Mutational analysis of a minibinder against a DUF29 domain-containing protein

The target, a DUF29 domain-containing protein from Acetobacteraceae, had the sequence: MPDDLWRTDTYTWSLQQADRLRRLRAGERVNDLDWENVIEEIESVGRSQLEAARSLLVQSVLHLMKCRAWPGHPATRKWRVDAADFLIQAQEAYRPSMAQVIDLPGALAYARKRLPWQRFTTPPQPLPEGGAIPLDALANPDFTIEDLEAALFTPA

The starting binder, a two-helix design of 67 residues, had the sequence: MMTLKELMSEQLKILAEIKGLLPKIMEILDQPNANIPKIEEYMKQVSKKRAEYDKLYDEFDEKDLEE

Co-folded model of the target and the binder:
């Protein structure tokens, strides 16, 4: 708790500091600092943290989709290892304040949109359409790649 | 040649460097006689790291198309 918020919750920290900067700018007599640039970078660091977690999760999902769509492909074992690694990195990048702003349905939709861009010689196996990315994939460090696979591909 | 995992890891590394610089700027601004030239020195470093980060993000999108 005495640790700097920027280390433990960069997203919340960035919002609070941007607000503080706007109040400081409004109260200053002399404005010789590039306030807009400083405020923009403060806000951007929070957005960058959020996007990093989302992007890592998208890659985990996409690699699981490749494994399922092309189960005979020689890279499938590598894709599965990579999917697990991406999930772990997404969990490390995740911060609890993101729960209210991270777009998990959008992340899934993006992964589904990207899957046909794979240019393999065999056509993909069809994928189940009823799955979802649960918030626990990010918020629960005990959530495994097998749990993610079940959430994506086992119809409710 | 850098793999997708290595690109994303480099992205996080650069982000951590930016995160280390921004609180120093906020500390200076908390002082009554904020040293504006020092803030500008830190912001030059931040801008350089942000440019590196943005280039990786763009390159990352292109590599996704190739995987």
């Amino acid at each position: 708790m005495p640790d700097d918020l920027w280390r433990t919750d960069t997203y919340t920290w960035s919002l609070q500091q941007a607000d503080r900067l706007r109040r400081l700018r409004a109260g200053e007599r002399v404005n010789d600092l590039d306030w807009e640039n400083v405020i923009e970078e403060i806000e951007s660091v929070g957005r960058s943290q959020l996007e990093a977690a989302r992007s890592l999760l998208v890659q985990s999902v996409l690699h699981l989709m490749k494994c399922r769509a092309w189960p005979g492909h020689p890279a499938t074992r590598k894709w599965r290892v990579d999917a697990a690694d991406f999930l772990i990195q997404a969990q490390e990048a995740y911060r609890p304040s993101m729960a209210q702003v991270i777009d998990l349905p959008g992340a899934l939709a993006y992964a589904r949109k990207r899957l046909p861009w794979q240019r393999f010689t065999t056509p993909p196996q069809p994928l189940p359409e009823g799955g979802a990315i649960p918030l626990d994939a990010l918020a629960n460090p005990d959530f495994t790649i097998e749990d993610l696979e079940a959430a994506l591909f086992t119809p409710a | 040649m850098m793999t997708l995992k290595e690109l994303m890891s480099e992205q996080l590394k650069i982000l951590a460097e930016i995160k280390g610089l921004l609180p120093k700027i906020m500390e200076i601004l908390d002082q009554p006689n904020a040293n504006i030239p020092k803030i500008e020195e830190y912001m030059k470093q931040v801008s350089k790291k942000r440019a590196e980060y943005d280039k990786l993000y763009d390159e990352f999108d292109e590599k996704d198309l190739e995987e």

The site was largely helical, extending from target Trp6 and Trp13 past Glu41, Val45 and Ser48 to Phe86 and Arg114. No binding measurements enter this account; all structures and outcomes were computed. Each variant was made from, and compared with, the best binder so far, termed the baseline.

(1) The p.Leu15Gln, p.Lys19Leu, p.Met43Tyr variant was predicted to bind far more weakly than the baseline. No reliable pose emerged. Binder Leu15 had touched target Ser48, Lys19 had hydrogen-bonded to target Thr10 and Gln49, and Met43 had covered target Asn37, Val38 and Glu41; their contributions could not be separated.

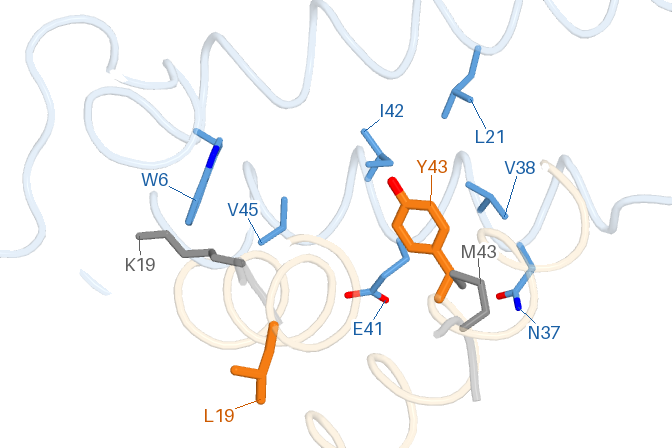
Mutations p.Lys19Leu and p.Met43Tyr, overlaid on the earlier pose near target Trp6, Val38 and Glu41 (old side chains gray, new orange, target residues blue). In every panel, a dashed line is a polar contact in that particular model; the text follows the consensus of the predictions, so the two can differ.

(2) When p.Met8Lys, p.Leu12Phe and p.Ile36Val were evaluated together, the prediction was strongly unfavorable. The binder's placement became uncertain. Burying a charge where its Met8 had met target Leu56 and Phe86 was one possible cause, although the other mutations, near target Ala52 and Leu33, could also have contributed.

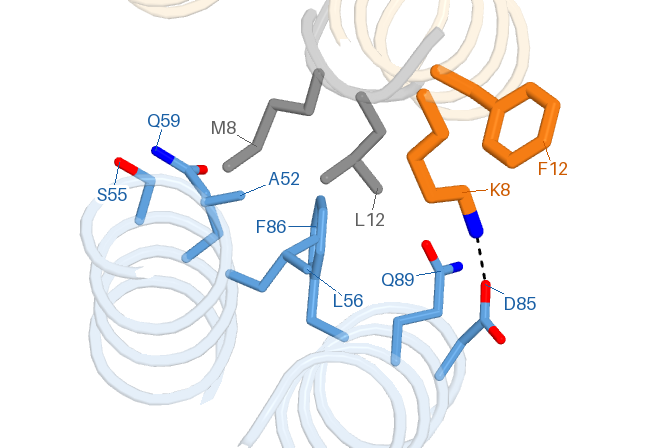
Mutations p.Met8Lys and p.Leu12Phe near target Ala52, Leu56 and Phe86.

(3) In predicted binding, p.Glu40Trp, p.Arg50Gly and p.Glu67Asn made the binder far inferior to the baseline. The complex could not be modelled with confidence. Binder Glu40 and Glu67 had been peripheral, whereas Arg50 had bonded to target Glu41 and Ser48. Glycine cannot do this and destabilizes helices, making it a plausible but unproven culprit.

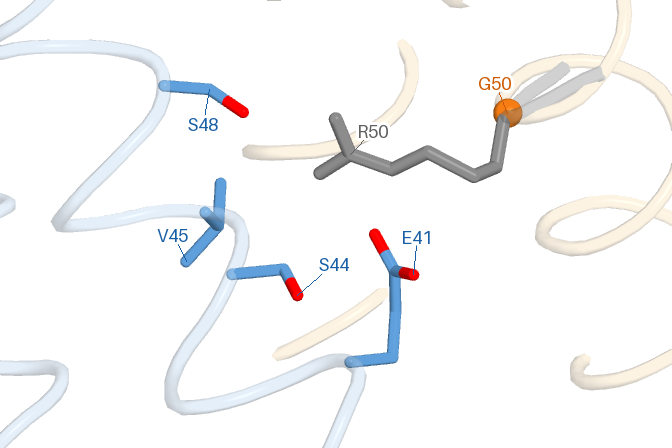
Mutation p.Arg50Gly, overlaid on the earlier pose near target Glu41 and Ser48.

(4) With p.Leu15Ser, predicted binding was greatly diminished. No dependable pose remained. Binder Leu15 had rested against target Ser48, and small, polar serine probably left that surface poorly covered.

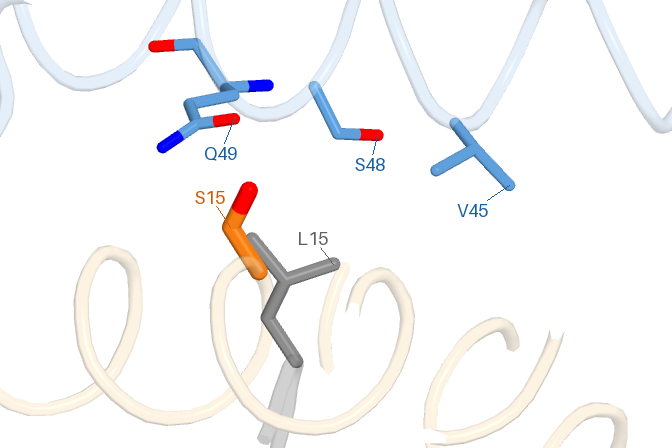
Mutation p.Leu15Ser beside target Val45, Ser48 and Gln49.

(5) Set against the baseline, the p.Leu22Arg, p.Ile39Met, p.Met43Gln variant was a much weaker predicted binder. Its position was unresolved. Binder Leu22 had nestled among target Trp13, Glu41, Ile42 and Val45, a mostly nonpolar setting seemingly unsuited to arginine, but contacts with target Leu33 and Val38 were also at stake.

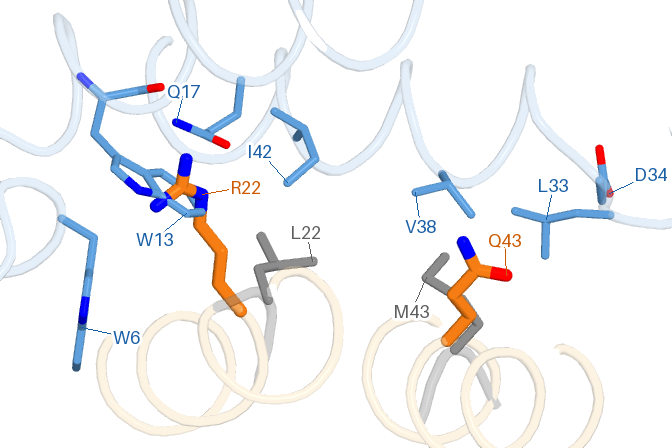
Mutations p.Leu22Arg and p.Met43Gln, overlaid on the earlier pose near target Trp13, Val38 and Ile42.

(6) For p.Met26Arg, the computed effect on binding was strongly unfavorable. The model gave no trustworthy arrangement. Binder Met26 had lain against target Gln17, Leu21 and Ile42, where a charged group was probably costly to bury.

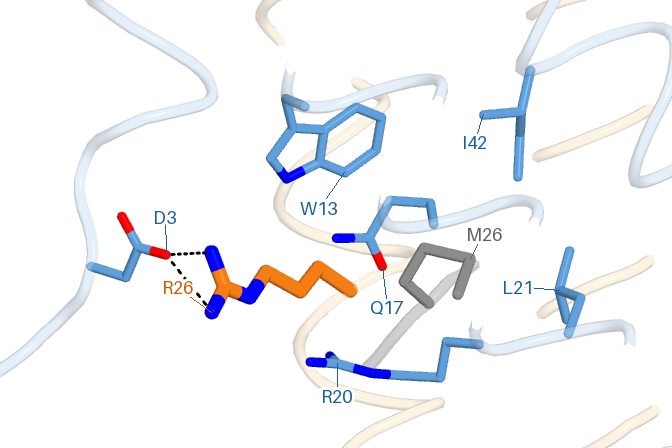
Mutation p.Met26Arg near target Gln17, Leu21 and Ile42.

(7) The p.Pro23Val mutation was predicted to make the binder far superior, and it entered the baseline. Proline had contacted target Trp6 and Trp13; valine kept only Trp13. Binder Leu12, Lys19 and Met26 gained contacts with target Ala93, Trp13 and Arg20, respectively, while Lys19 left target Val45 and Gln49 and moved away from the like-charged Arg95. Restoring the backbone hydrogen bond that proline lacks may have helped the first helix settle.

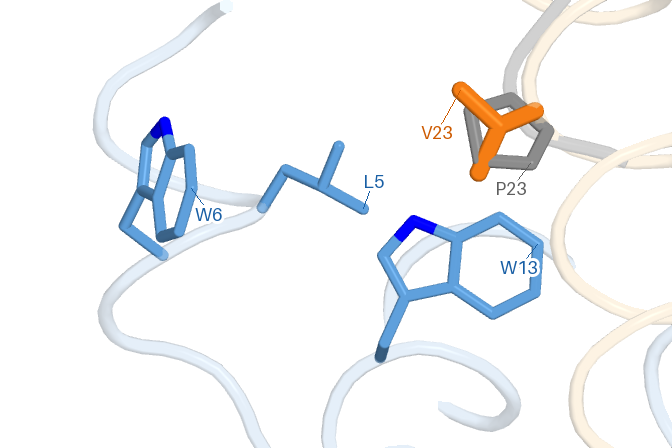
Mutation p.Pro23Val beside target Trp6 and Trp13.

(8) Under p.Lys5Trp, modelled binding was diminished. Tryptophan hydrogen-bonded to target Asp82 and reached Gln89, but gave up lysine's salt bridges with target Asp82 and Asp85. Added bulk apparently did not compensate for the missing charge.

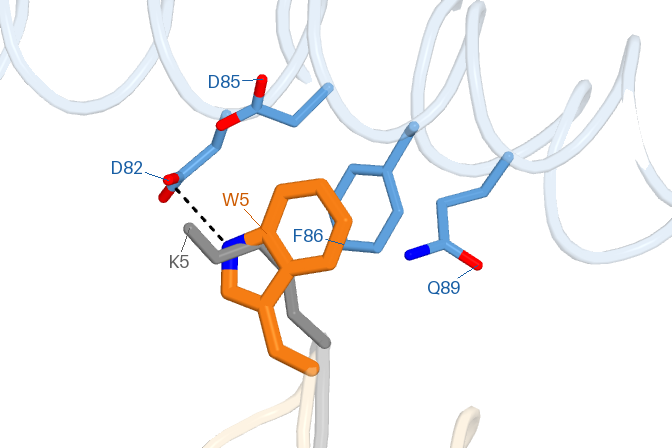
Mutation p.Lys5Trp near target Asp82, Asp85, Phe86 and Gln89.

(9) The p.Ile36Val, p.Arg50Glu, p.Asp61Glu variant was predicted to be a much weaker binder. It lacked a credible pose. Binder Arg50 had hydrogen-bonded to target Ser44 and Ser48, and a glutamate there might be repelled by target Glu41, although that mutation was not isolated.

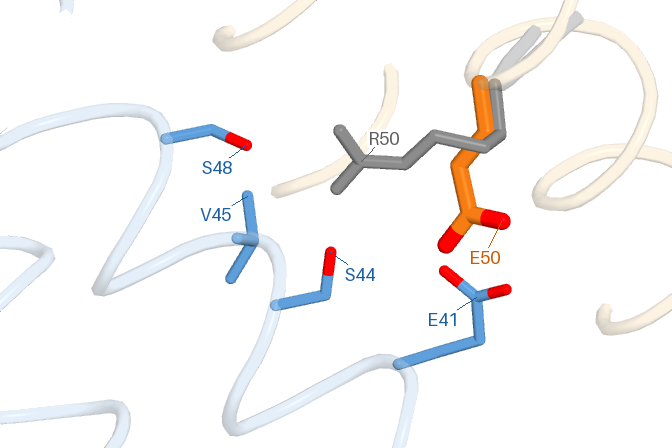
Mutation p.Arg50Glu, overlaid on the earlier pose near target Glu41, Ser44 and Ser48.

(10) Evaluation of p.Asp64His returned a strongly unfavorable prediction. The binder could not be placed reliably. Histidine removed the charge that had paired with target Arg114 and introduced a ring that may have been difficult to accommodate.

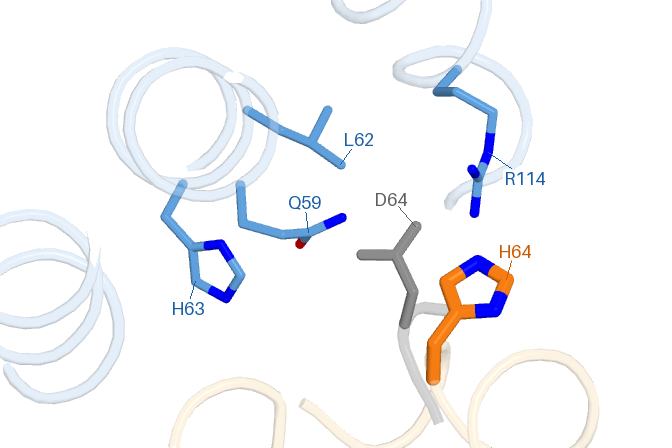
Mutation p.Asp64His, overlaid on the earlier pose near target Gln59, His63 and Arg114.

(11) In predicted binding, p.Leu65Met left the binder on par with the baseline, which was retained. Both side chains merely grazed target Arg114, consistent with a tolerant edge position.

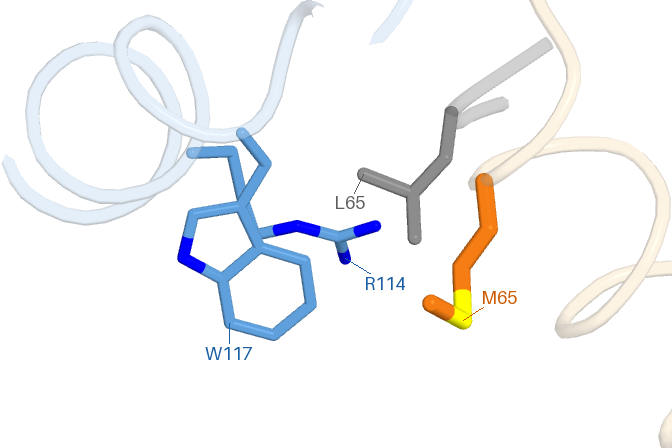
Mutation p.Leu65Met near target Arg114 and Trp117.

(12) With p.Ile18Thr, computed binding fell sharply. No convincing complex was obtained. Binder Ile18 had leaned on target Val45, and the shorter, more polar threonine presumably weakened this hydrophobic contact.

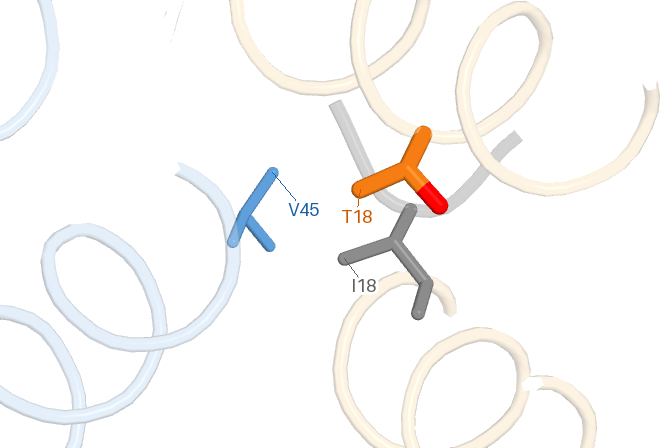
Mutation p.Ile18Thr beside target Val45.

(13) The p.Leu22Trp variant was a far weaker predicted binder than the baseline. Tryptophan reached target Val38 but lost Trp13 and Val45, while binder Ile18, Met43 and Val46 also lost contacts. The large ring seemingly pushed the surfaces apart.

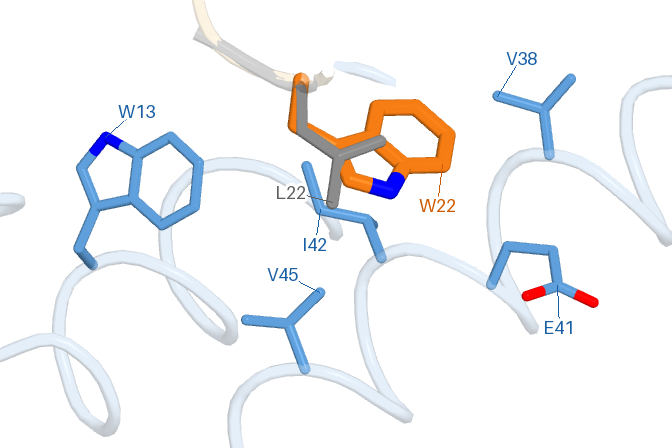
Mutation p.Leu22Trp among target Trp13, Val38, Ile42 and Val45.

(14) The prediction for p.Asp64Ser was favorable, and this variant became the baseline. Serine gave up the salt bridge to target Arg114 and only brushed target Gln59. Binder Met8 shifted from target Ser55 and Gln59 to Ala52, while binder Leu15 gained target Val45 and binder Arg50 settled against target Ser44. The smaller residue may have allowed better seating elsewhere.

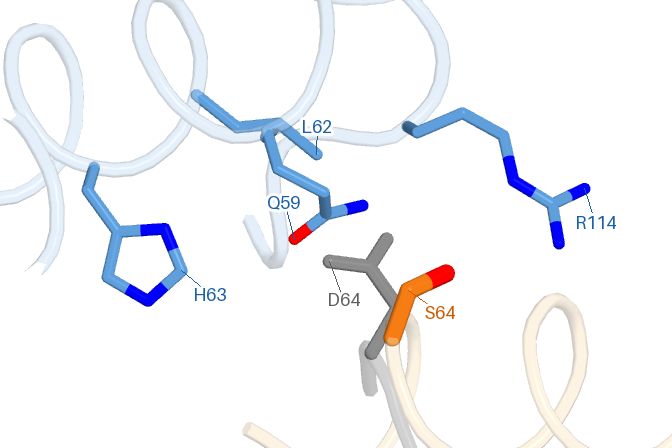
Mutation p.Asp64Ser near target Gln59, His63 and Arg114.

(15) The p.Ser47Lys mutation left predicted binding level with the baseline and was not adopted at this step. Unlike serine, lysine engaged the target, hydrogen-bonding to Asn37 and pairing with Glu41. Loss of the contact between binder Lys19 and target Trp13 may have offset this.

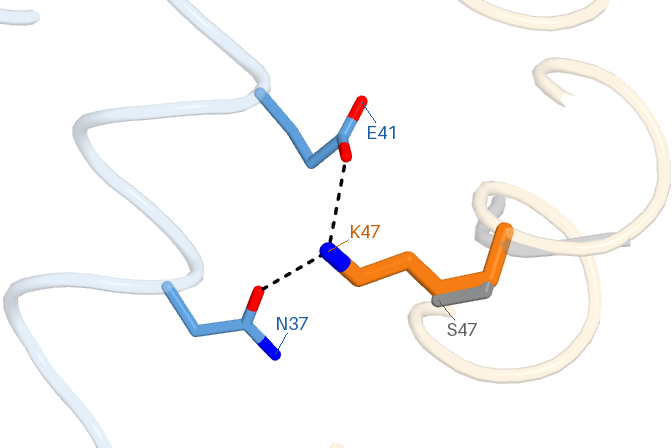
Mutation p.Ser47Lys beside target Asn37 and Glu41.

(16) With p.Lys19Arg, p.Asp61Glu and p.Glu66Lys, modelled binding was preserved, and the baseline stood. Binder Arg19 kept the hydrogen bonds to target Thr10 and the Trp6 backbone but lost Trp13. Binder Glu61 still bonded to target Tyr110 and Arg114, although it approached the like-charged target Glu51. Binder position 66 remained without a stable contact.

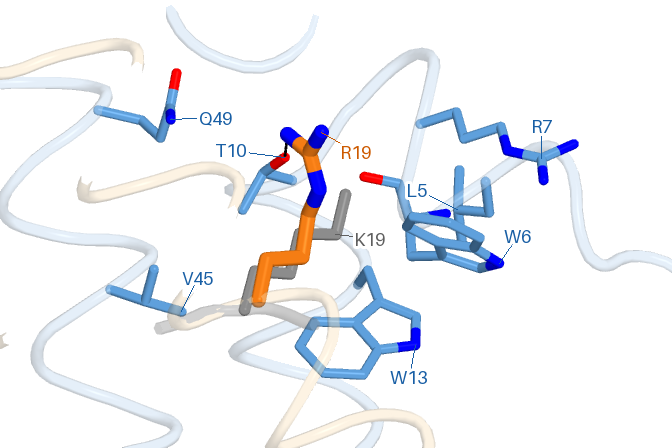
Mutation p.Lys19Arg near target Trp6, Thr10 and Trp13.

(17) Relative to the baseline, the p.Ser64Asn variant was predicted to bind far more weakly. Binder Asn64 formed a backbone hydrogen bond to target Lys66, but binder Met8, Leu15 and Tyr57 lost target Ala52, Val45 and Glu51, respectively. Like histidine, asparagine may have added bulk without aspartate's compensating charge.

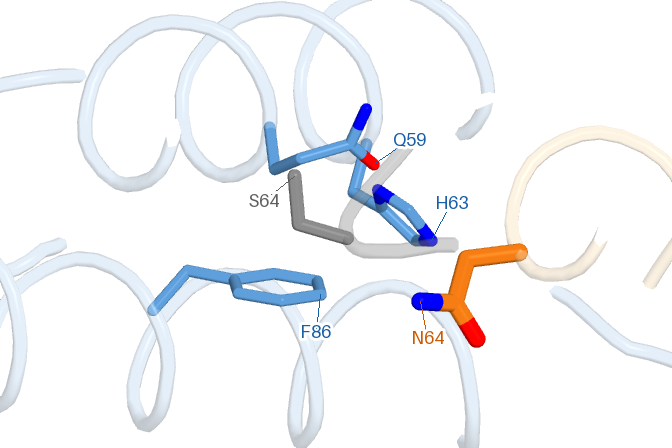
Mutation p.Ser64Asn near target Gln59 and His63, with the old binder overlaid on the new pose.

(18) Evaluated together, p.Gly20Ala, p.Ile36Val and p.Ser47Lys gave a favorable prediction and were adopted. Binder Ala20 made no lasting target contact but may have stabilized its helix. Binder Val36 kept target Leu33 while losing Val30 and Asp32, and binder Lys47 again engaged target Asn37 and Glu41. Lys47 alone had been neutral, and no single mutation could be credited.

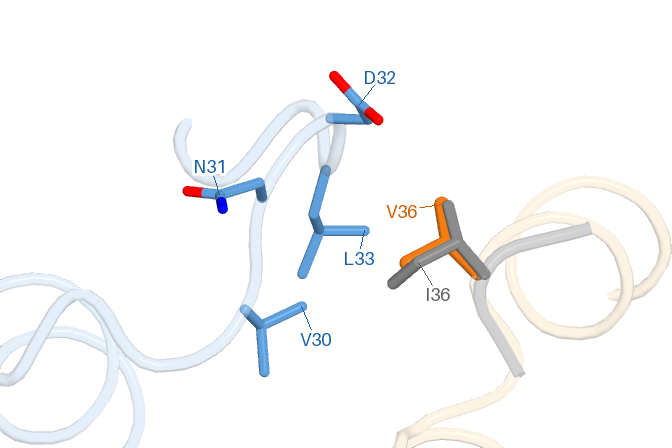
Mutation p.Ile36Val beside target Val30, Asp32 and Leu33.

The best design combined p.Gly20Ala, p.Pro23Val, p.Ile36Val, p.Ser47Lys and p.Asp64Ser. It had a confidently modelled interface and was predicted to bind far better than the starting design.

Its sequence was: MMTLKELMSEQLKILAEIKALLVKIMEILDQPNANVPKIEEYMKQVKKKRAEYDKLYDEFDEKSLEE

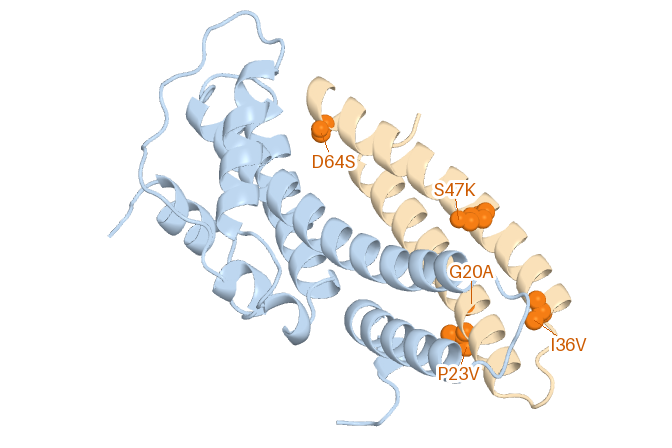
The final complex, with the target pale blue, the binder pale orange and side chains differing from the start as orange spheres.

Overall, the predictions favored a nonpolar face on the binder's first helix: Leu15 and Ile18 against target Val45, Leu22 and Met26 against target Ile42, and valine rather than proline at position 23, beside target Trp13. Around it, they favored binder Lys5 opposite target Asp82 and Asp85, and a small serine at binder position 64, near target Arg114. Lysine or arginine appeared acceptable at binder position 19, by target Thr10. Retaining binder Met8, Met43 and Arg50 also seemed prudent, although these were only changed in combinations. The predictions disfavored polar or charged replacements at binder positions 15, 18 and 26, tryptophan at 5 or 22, and histidine or asparagine at 64.